# Tuning a nanobody against a bacterial DUF4440 domain-containing protein

Target sequence: MENAAILATIETMTDAFAAGDVDTILATYETGATVVAAPGVPVSGDAALRAMFQQFIAQGVTFTYGAHDVVMAGDVALHLMKWTAPTPEGDATALSVAVLRKQSDGSWKMVIDQPFGDAVMQAEAAE

Starting nanobody: EVQLVESGGGLVQPGGSLRLSCAASGRTFSDSPMGWYRQAPGKGRELVAGIFASGVPYGYADSVKGRFTISRDNAKNTLYLQMNSLRPEDTAVYYCAFFIRIFGGGPSNKDNYWGQGTLVTVSS

Here is the predicted structure of the unmutated complex.
């Protein structure tokens, strides 16, 4: 039941993205949510997130979504998903990591969206 | 191919101001997000500020909030960083970055283009 509600939020976002529906995309996020637009590039705030998604849609990128997993703790959930996008050098695959929170109406919204969850495996150790 | 040329660096006293410019050529400037990164001696490259193609800024490092302003002029293919109230810890080589794709950005991404950098030294 709760897994289905979490997956429904993710599917709403991915369908809205494919349709270019920025209002519906933004509705899947809590006010104050952070989306990582690129490794090391967190974006917050309604105007910035809207501009970010408008930029993505204008670029015409088509995503392919793969295997996923959901881990729950009370009203917080972690969603993991493999995704693929074309790049000038061929397809790039990454690990989407999202934290969702249960809303008062029983729906779930993203609070943190890190599409580059595997980037830490590529990074040099911090000094 | 994209070519990025930074200018405006130099030696400045604490509390002073500098304006960095980055002239871009090659690809359509107005369609791509851009950013300023900096690298202090002995440290990794860090994001200073980013800006979407629309001209909406998407982030400032906490250490520069309220003091630095990123902007772009798409007609001139130029990215700017206005740096006010400079501190010694702002001393670094400042790099302009051009992101072919927002989901491919960041300092180690092979799809990004980087300028050669402009040195900013803040010292009394």
């Amino acid at each position: 039941m709760e897994n289905a509600a979490i997956l429904a939020t993710i599917e709403t976002m991915t369908d809205a993205f494919a349709a270019g529906d920025v209002d519906t995309i933004l509705a899947t996020y809590e006010t104050g949510a952070t989306v990582v637009a690129a490794p090391g590039v967190p974006v917050s705030g309604d105007a910035a997130l809207r501009a970010m998604f408008q930029q993505f849609i204008a670029q015409g990128v088509t995503f392919t979504y793969g295997a996923h997993d959901v881990v729950m703790a009370g009203d917080v959930a972690l969603h993991l998903m493999k995704w693929t996008a074309p790049t000038p050098e061929g397809d790039a695959t990454a690990l989407s990591v999202a934290v969702l929170r249960k809303q008062s109406d029983g729906s779930w919204k993203m609070v943190i969206d890190q599409p580059f969850g595997d980037a830490v495996m590529q990074a040099e150790a911090a000094e | 191919e994209v070519q990025l040329v930074e200018s405006g660096g130099g030696l400045v006293q604490p509390g002073g101001s500098l304006r960095l410019s980055c002239a871009a050529s090659g690809r359509t400037f107005s369609d791509s997000p851009m950013g300023w990164y900096r690298q202090a001696p002995g440290k990794g490259r860090e994001l200073v500020a980013g800006i979407f193609a629309s001209g909406v800024p998407y982030g400032y490092a906490d250490s520069v909030k309220g003091r630095f302003t990123i902007s772009r002029d798409n007609a001139k293919n130029t990215l700017y960083l206005q740096m006010n109230s400079l501190r010694p810890e702002d001393t670094a080589v400042y790099y302009c970055a051009f992101f072919i794709r927002i989901f491919g950005g960041g300092p180690s991404n092979k799809d990004n283009y980087w300028g050669q950098g402009t040195l900013v030294t803040v010292s009394s």

Numbering is sequential along each chain and follows no antibody scheme. The site on the target includes a helical face (A48, A51, M52, Q55, F56, Q59), a nonpolar strand patch (V41, V43) and a loop (T87, P88, E89).

The starting binder's CDR2 rests on the helix through F52 and V56, and on the strand through Y58. The backbones of binder D31 and A53 hydrogen-bond to target Q55, while CDR3 reaches target F56 and the loop. All structures and binding effects here are predictions from modelled interfaces, not measurements.

## 1. F52N, R101A, P107L

What is the predicted effect of F52N, R101A and P107L on binding? Decline.

Binder F52 originally lies against target A48, A51 and M52, while binder R101 touches target T87 and hydrogen-bonds to the backbone of P86. Binder P107 has no stable contact. The mutant cannot be placed reliably, but shrinking two interface side chains plausibly costs packing.

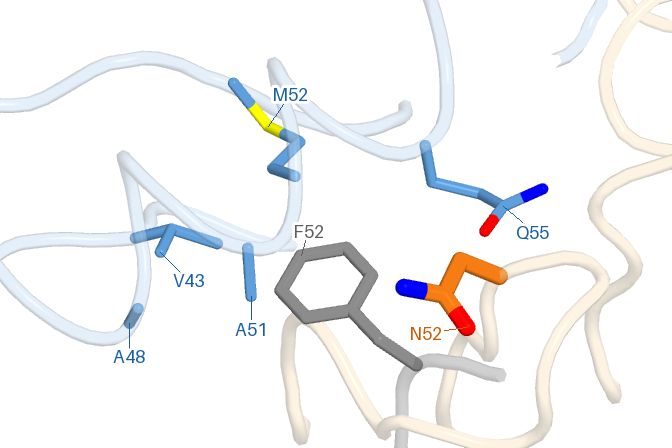
F52N beside target A48, A51 and M52, with the old side chain gray, the new one orange and target residues blue. Dashes in these pictures mark polar contacts in a single prediction; the text follows the consensus of the predictions, so the two can differ.

## 2. I102L, G104L, G105M

Are I102L, G104L and G105M likely to strengthen the starting design's binding? Yes, a large gain is predicted, making this the best design so far.

Binder I102 packs against target F56. Leucine, which branches farther from the backbone, also reaches target A37, M52 and Q55, with a backbone hydrogen bond to Q59. Binder M105 meets target V41, whereas glycine only grazes A38, and binder L104 finds no steady partner. Binder F103 trades target W83 for V61. Broader nonpolar coverage may explain the gain, though no single mutation can claim it.

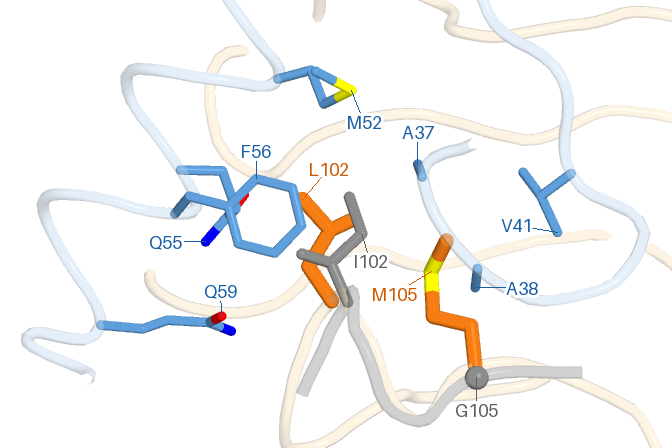
I102L and G105M among target A37, V41, M52, Q55, F56 and Q59.

## 3. A53S, R101M, F103L

If we add A53S, R101M and F103L, should we expect the binder to improve? Yes, improvement is expected, and all three carry forward.

Binder S53 keeps the backbone hydrogen bond to target Q55 and adds one through its hydroxyl. Binder R101 by now only brushes the target, whereas methionine settles against target V61 and T87. Binder L103 keeps target F56 but exchanges V61 and F116 for W83. Binder L104 and D111 also gain contact with target T87 and E89, respectively. Both polar and nonpolar fit may contribute.

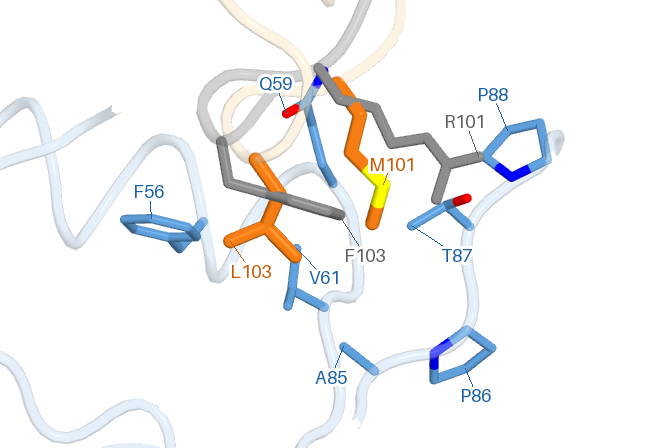
F103L and R101M with target F56, V61 and T87.

## 4. S32Y, I100R

Compared with the best design so far, does the S32Y, I100R mutant bind better? No, predicted binding declines sharply.

Binder S32 skims target Q55 and Q59, and tyrosine skims only Q55. Binder position 100 keeps its backbone hydrogen bond to target Q59. However, the pose shifts, and binder M101, L102 and L103 lose their packing on target T87, Q55 and W83, respectively. The larger side chains may push CDR3 out of place.

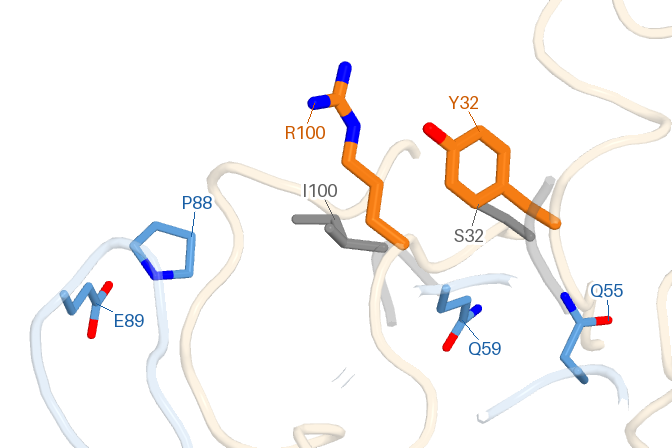
I100R and S32Y near target Q55, Q59, P88 and E89.

## 5. K110P

What verdict describes the predicted binding effect of K110P? None.

Binder K110 has no lasting contact, and proline only grazes target E89, so this position seems to contribute little. The lysine stays.

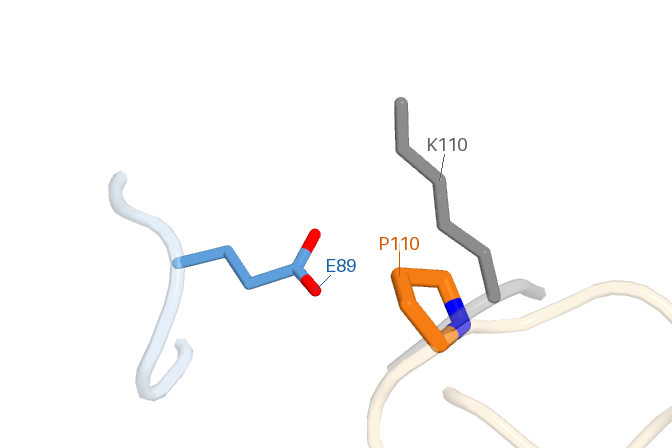
K110P beside target E89.

## 6. D31N, S32N, P57L

Are D31N, S32N and P57L likely to strengthen binding? No, they are predicted to weaken it greatly.

Beforehand, the backbone of binder D31 hydrogen-bonds to target Q55 and Q59, binder S32 brushes the same pair, and binder P57 lightly touches target A48. The mutant has no dependable pose. Since asparagine could make the same backbone bonds, the contacts leave the cause open.

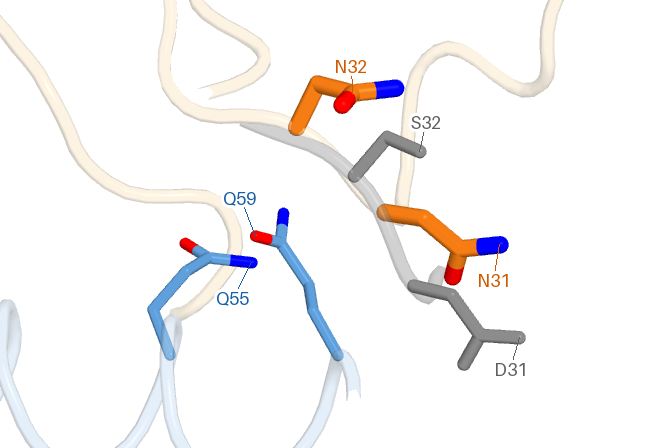
D31N and S32N with target Q55 and Q59.

## 7. S32Y

If we introduce S32Y alone, should we expect improvement? No, expect a decline.

Tyrosine again makes only slight contact with target Q55. Binder D31 and L102 lose their backbone hydrogen bonds to target Q59, and L102 also comes away from target Q55. A bulky ring here apparently disturbs its neighbours. The steeper fall in mutant 4 suggests that I100R does further harm there.

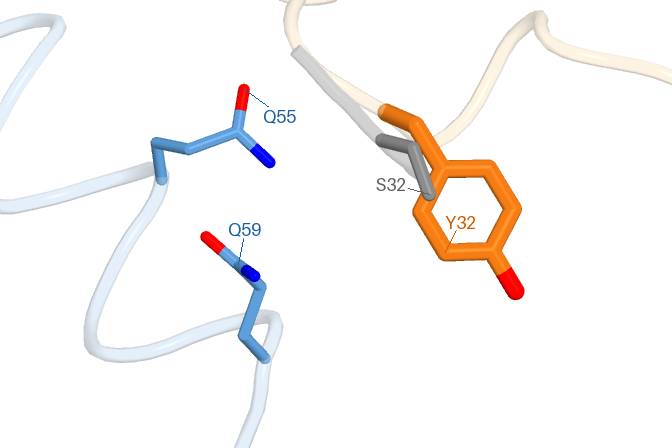
S32Y next to target Q55 and Q59.

## 8. M34A, P57G

Against the best design so far, does the M34A, P57G version bind better? Yes, predicted binding improves, and both mutations are kept.

Binder position 34 has no steady target contact either way, and glycine gives up the faint touch of binder P57 on target A48. Binder D31 even loses its bond to target Q59, and binder M101 leaves target V61. These contacts do not explain the gain; a change in how the loops settle is one possibility.

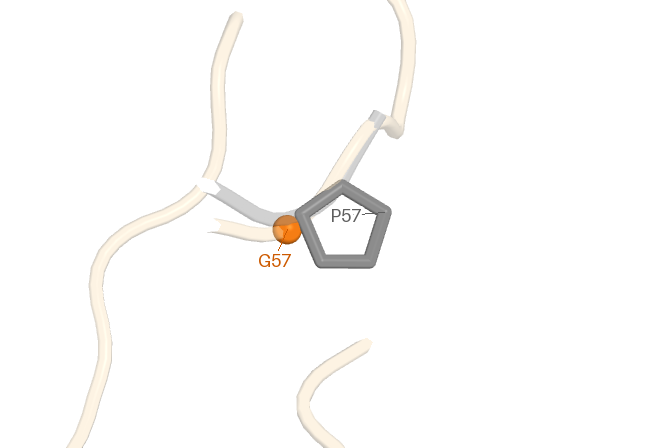
P57G, with no target residue near enough to draw.

## 9. F52L, V56F, M101Y

What should F52L, V56F and M101Y do to predicted binding? Decline, and by a wide margin.

Binder F52 covers target A51, M52 and Q55, binder V56 sits on target A48 and A51, and binder M101 meets target T87. No reliable pose emerges for the mutant. The helix's small alanines allow a close approach, so reshaping the side chains over them may spoil the fit even when they remain nonpolar. M101Y could also contribute.

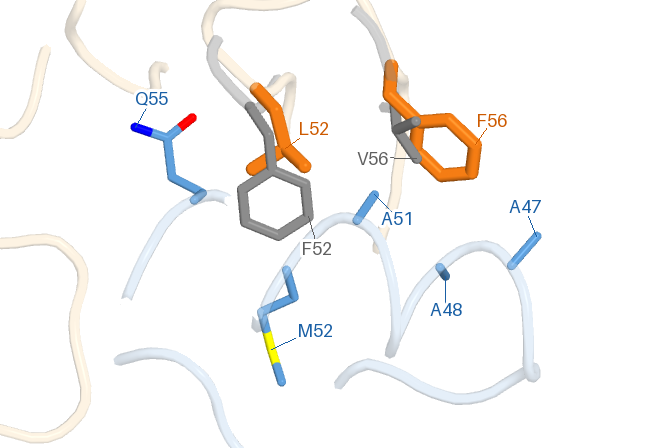
F52L and V56F against target A48, A51, M52 and Q55.

## 10. P33G, F52Y, S53R

Is a mutant with P33G, F52Y and S53R likely to bind more tightly? No, it is predicted to bind far more weakly.

Binder P33 and F52 both press against target Q55, and binder S53 hydrogen-bonds to it. The mutant's placement is uncertain. Glycine loosens the backbone, tyrosine adds a hydroxyl, and arginine adds bulk and charge, any of which might disrupt the fit around that glutamine.

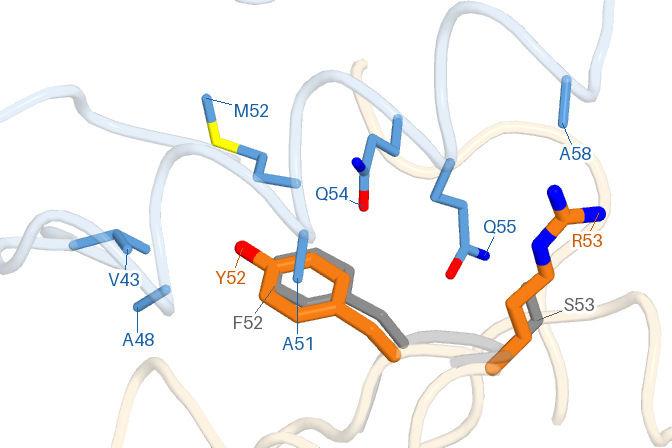
F52Y and S53R with target A51, M52, Q54 and Q55.

## 11. I100V, L102P, L104E

Should we expect a better binder from I100V, L102P and L104E? No, expect a steep decline.

The pose moves. Binder positions 100 and 102 lose their backbone hydrogen bonds to target Q59, and the former also leaves target P88. Binder P102 touches target V61 instead of Q55 and F56. Binder E104 loses leucine's packing on target T87 and E89, although binder L103 gains target F63. Proline has no backbone NH to donate, and glutamate may be repelled by target E89, so both are plausible causes.

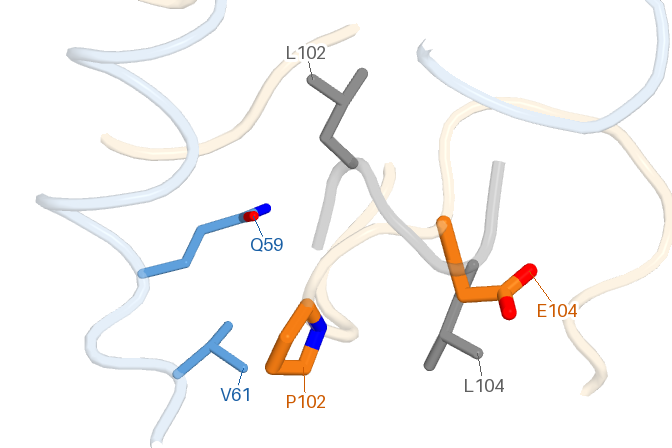
L102P and L104E near target Q59 and V61, with the old binder laid onto the new pose.

## 12. P33N, S53L, L104H

Does the P33N, S53L, L104H mutant improve on the best design so far? No, its computed binding is far worse.

Binder P33 and S53 normally hold target Q55, while binder L104 lies against target T87 and E89. Without a trustworthy pose, the new contacts are unknown. Leucine cannot replace serine's side-chain hydrogen bond, and disturbance around target Q55 may again be involved.

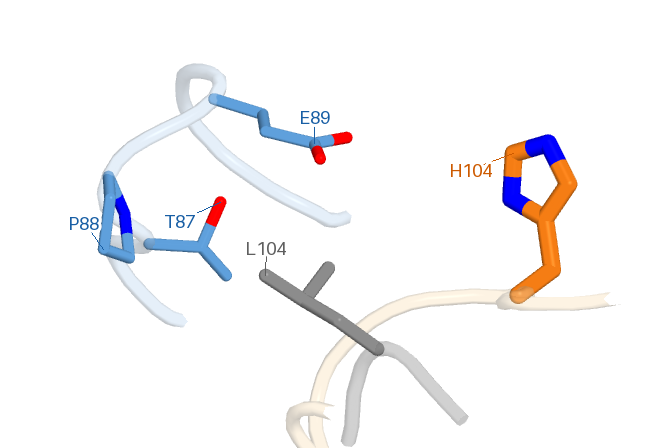
L104H by target T87, P88 and E89, with the mutant laid onto the earlier design's pose.

## 13. Y58F

Which verdict sums up the predicted effect of Y58F on binding? Improvement, so this becomes the best design so far.

Either ring packs against target V41 and V43, and with phenylalanine, binder D31 regains its backbone hydrogen bond to target Q59. Only a hydroxyl is removed. Valine side chains offer it no hydrogen-bond partner, so the plain ring probably suits this patch better.

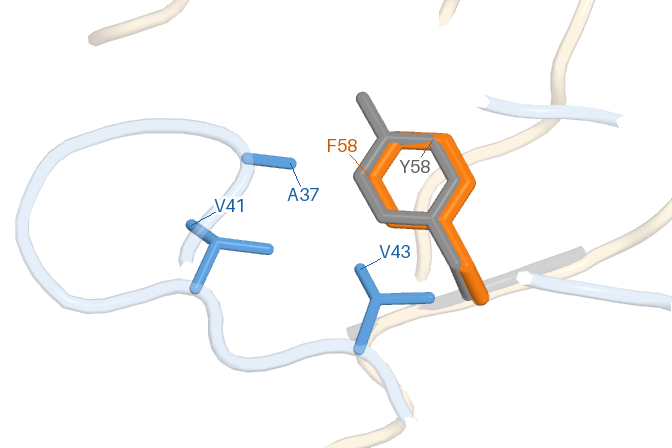
Y58F with target A37, V41 and V43.

## 14. F52W, N109F, D111T

Are F52W, N109F and D111T likely to tighten binding? No, a large loss is predicted.

Binder W52 retains target A51, M52 and Q55. Binder F109 packs against target E89, which asparagine only grazes. Binder T111 replaces a like charge near that glutamate with packing and a backbone hydrogen bond. These changes look favorable, and the only visible loss is between binder L102 and target Q55. Tryptophan might crowd that area, but the contacts hardly explain so large a drop.

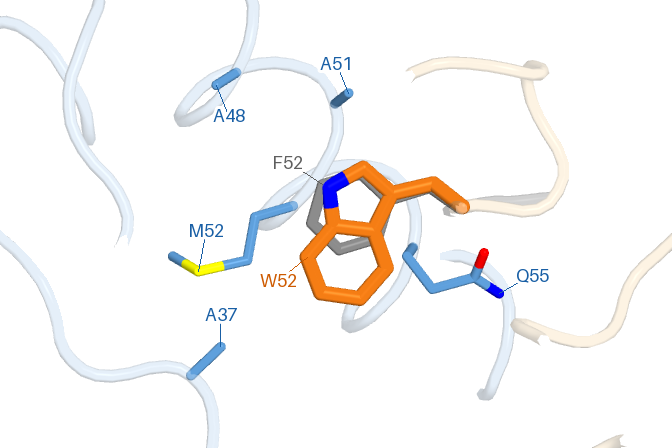
F52W among target A37, A48, A51, M52 and Q55.

## 15. F58Y, M105G, D111N

If we introduce F58Y, M105G and D111N, should binding improve? No, expect a large decline.

Binder Y58 returns the hydroxyl to target V41 and V43, undoing an earlier gain, and binder G105 loses methionine's light touch on target A38. Binder N111 removes the like charge near target E89 and meets P88. Meanwhile, binder L102 loses both its packing on target Q55 and its bond to Q59. The tyrosine probably accounts for part of the loss.

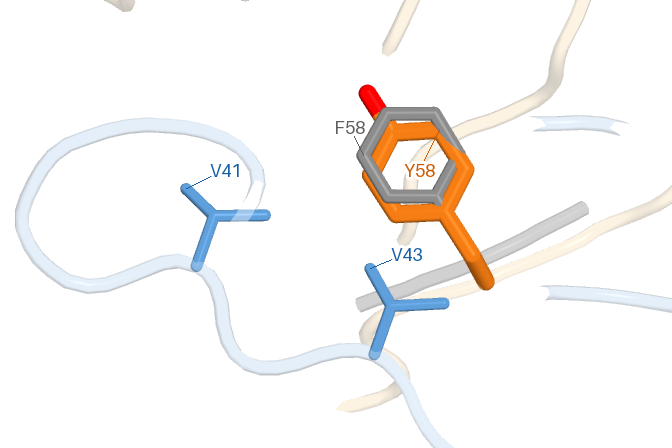
F58Y beside target V41 and V43.

## What this target wants from a binder

The best design overall is mutant 13, with a confidently modelled interface and far better predicted binding than the start. It carries M34A, A53S, P57G, Y58F, R101M, I102L, F103L, G104L and G105M.

Final sequence: EVQLVESGGGLVQPGGSLRLSCAASGRTFSDSPAGWYRQAPGKGRELVAGIFSSGVGFGYADSVKGRFTISRDNAKNTLYLQMNSLRPEDTAVYYCAFFIMLLLMGPSNKDNYWGQGTLVTVSS

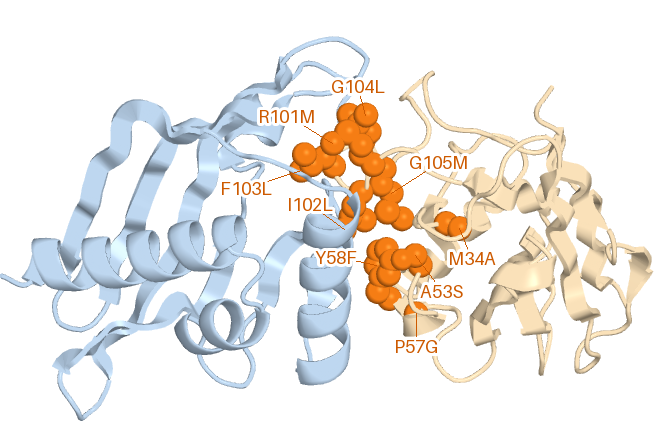
The whole final complex, with the target pale blue, the binder pale orange and side chains that differ from the start as orange spheres.

The predictions favor hydrogen bonds to target Q55 and Q59, surrounded by nonpolar packing. The binder supplies those bonds through the backbones of D31, S53, I100 and L102 and the small hydroxyl of S53, with P33 packed alongside.

For the nonpolar surface, they favor binder F52 and V56 on the helix, binder L102 and L103 around target F56, and binder M101 and L104 against target T87. The strand's valines are covered by binder L47 and F58, whose plain ring is the only gain traced to a single mutation.

The predictions disfavor tyrosine at binder positions 32 and 58. Replacing binder P33 or F52, enlarging S53, or putting proline at 102 or negative charge at 104 also looks risky, though each is tested only alongside other mutations. Binder D111 remains near target E89, and neither mutant that removes this like charge improves predicted binding. Above all, the predictions favor preserving the fit around target Q55 and Q59.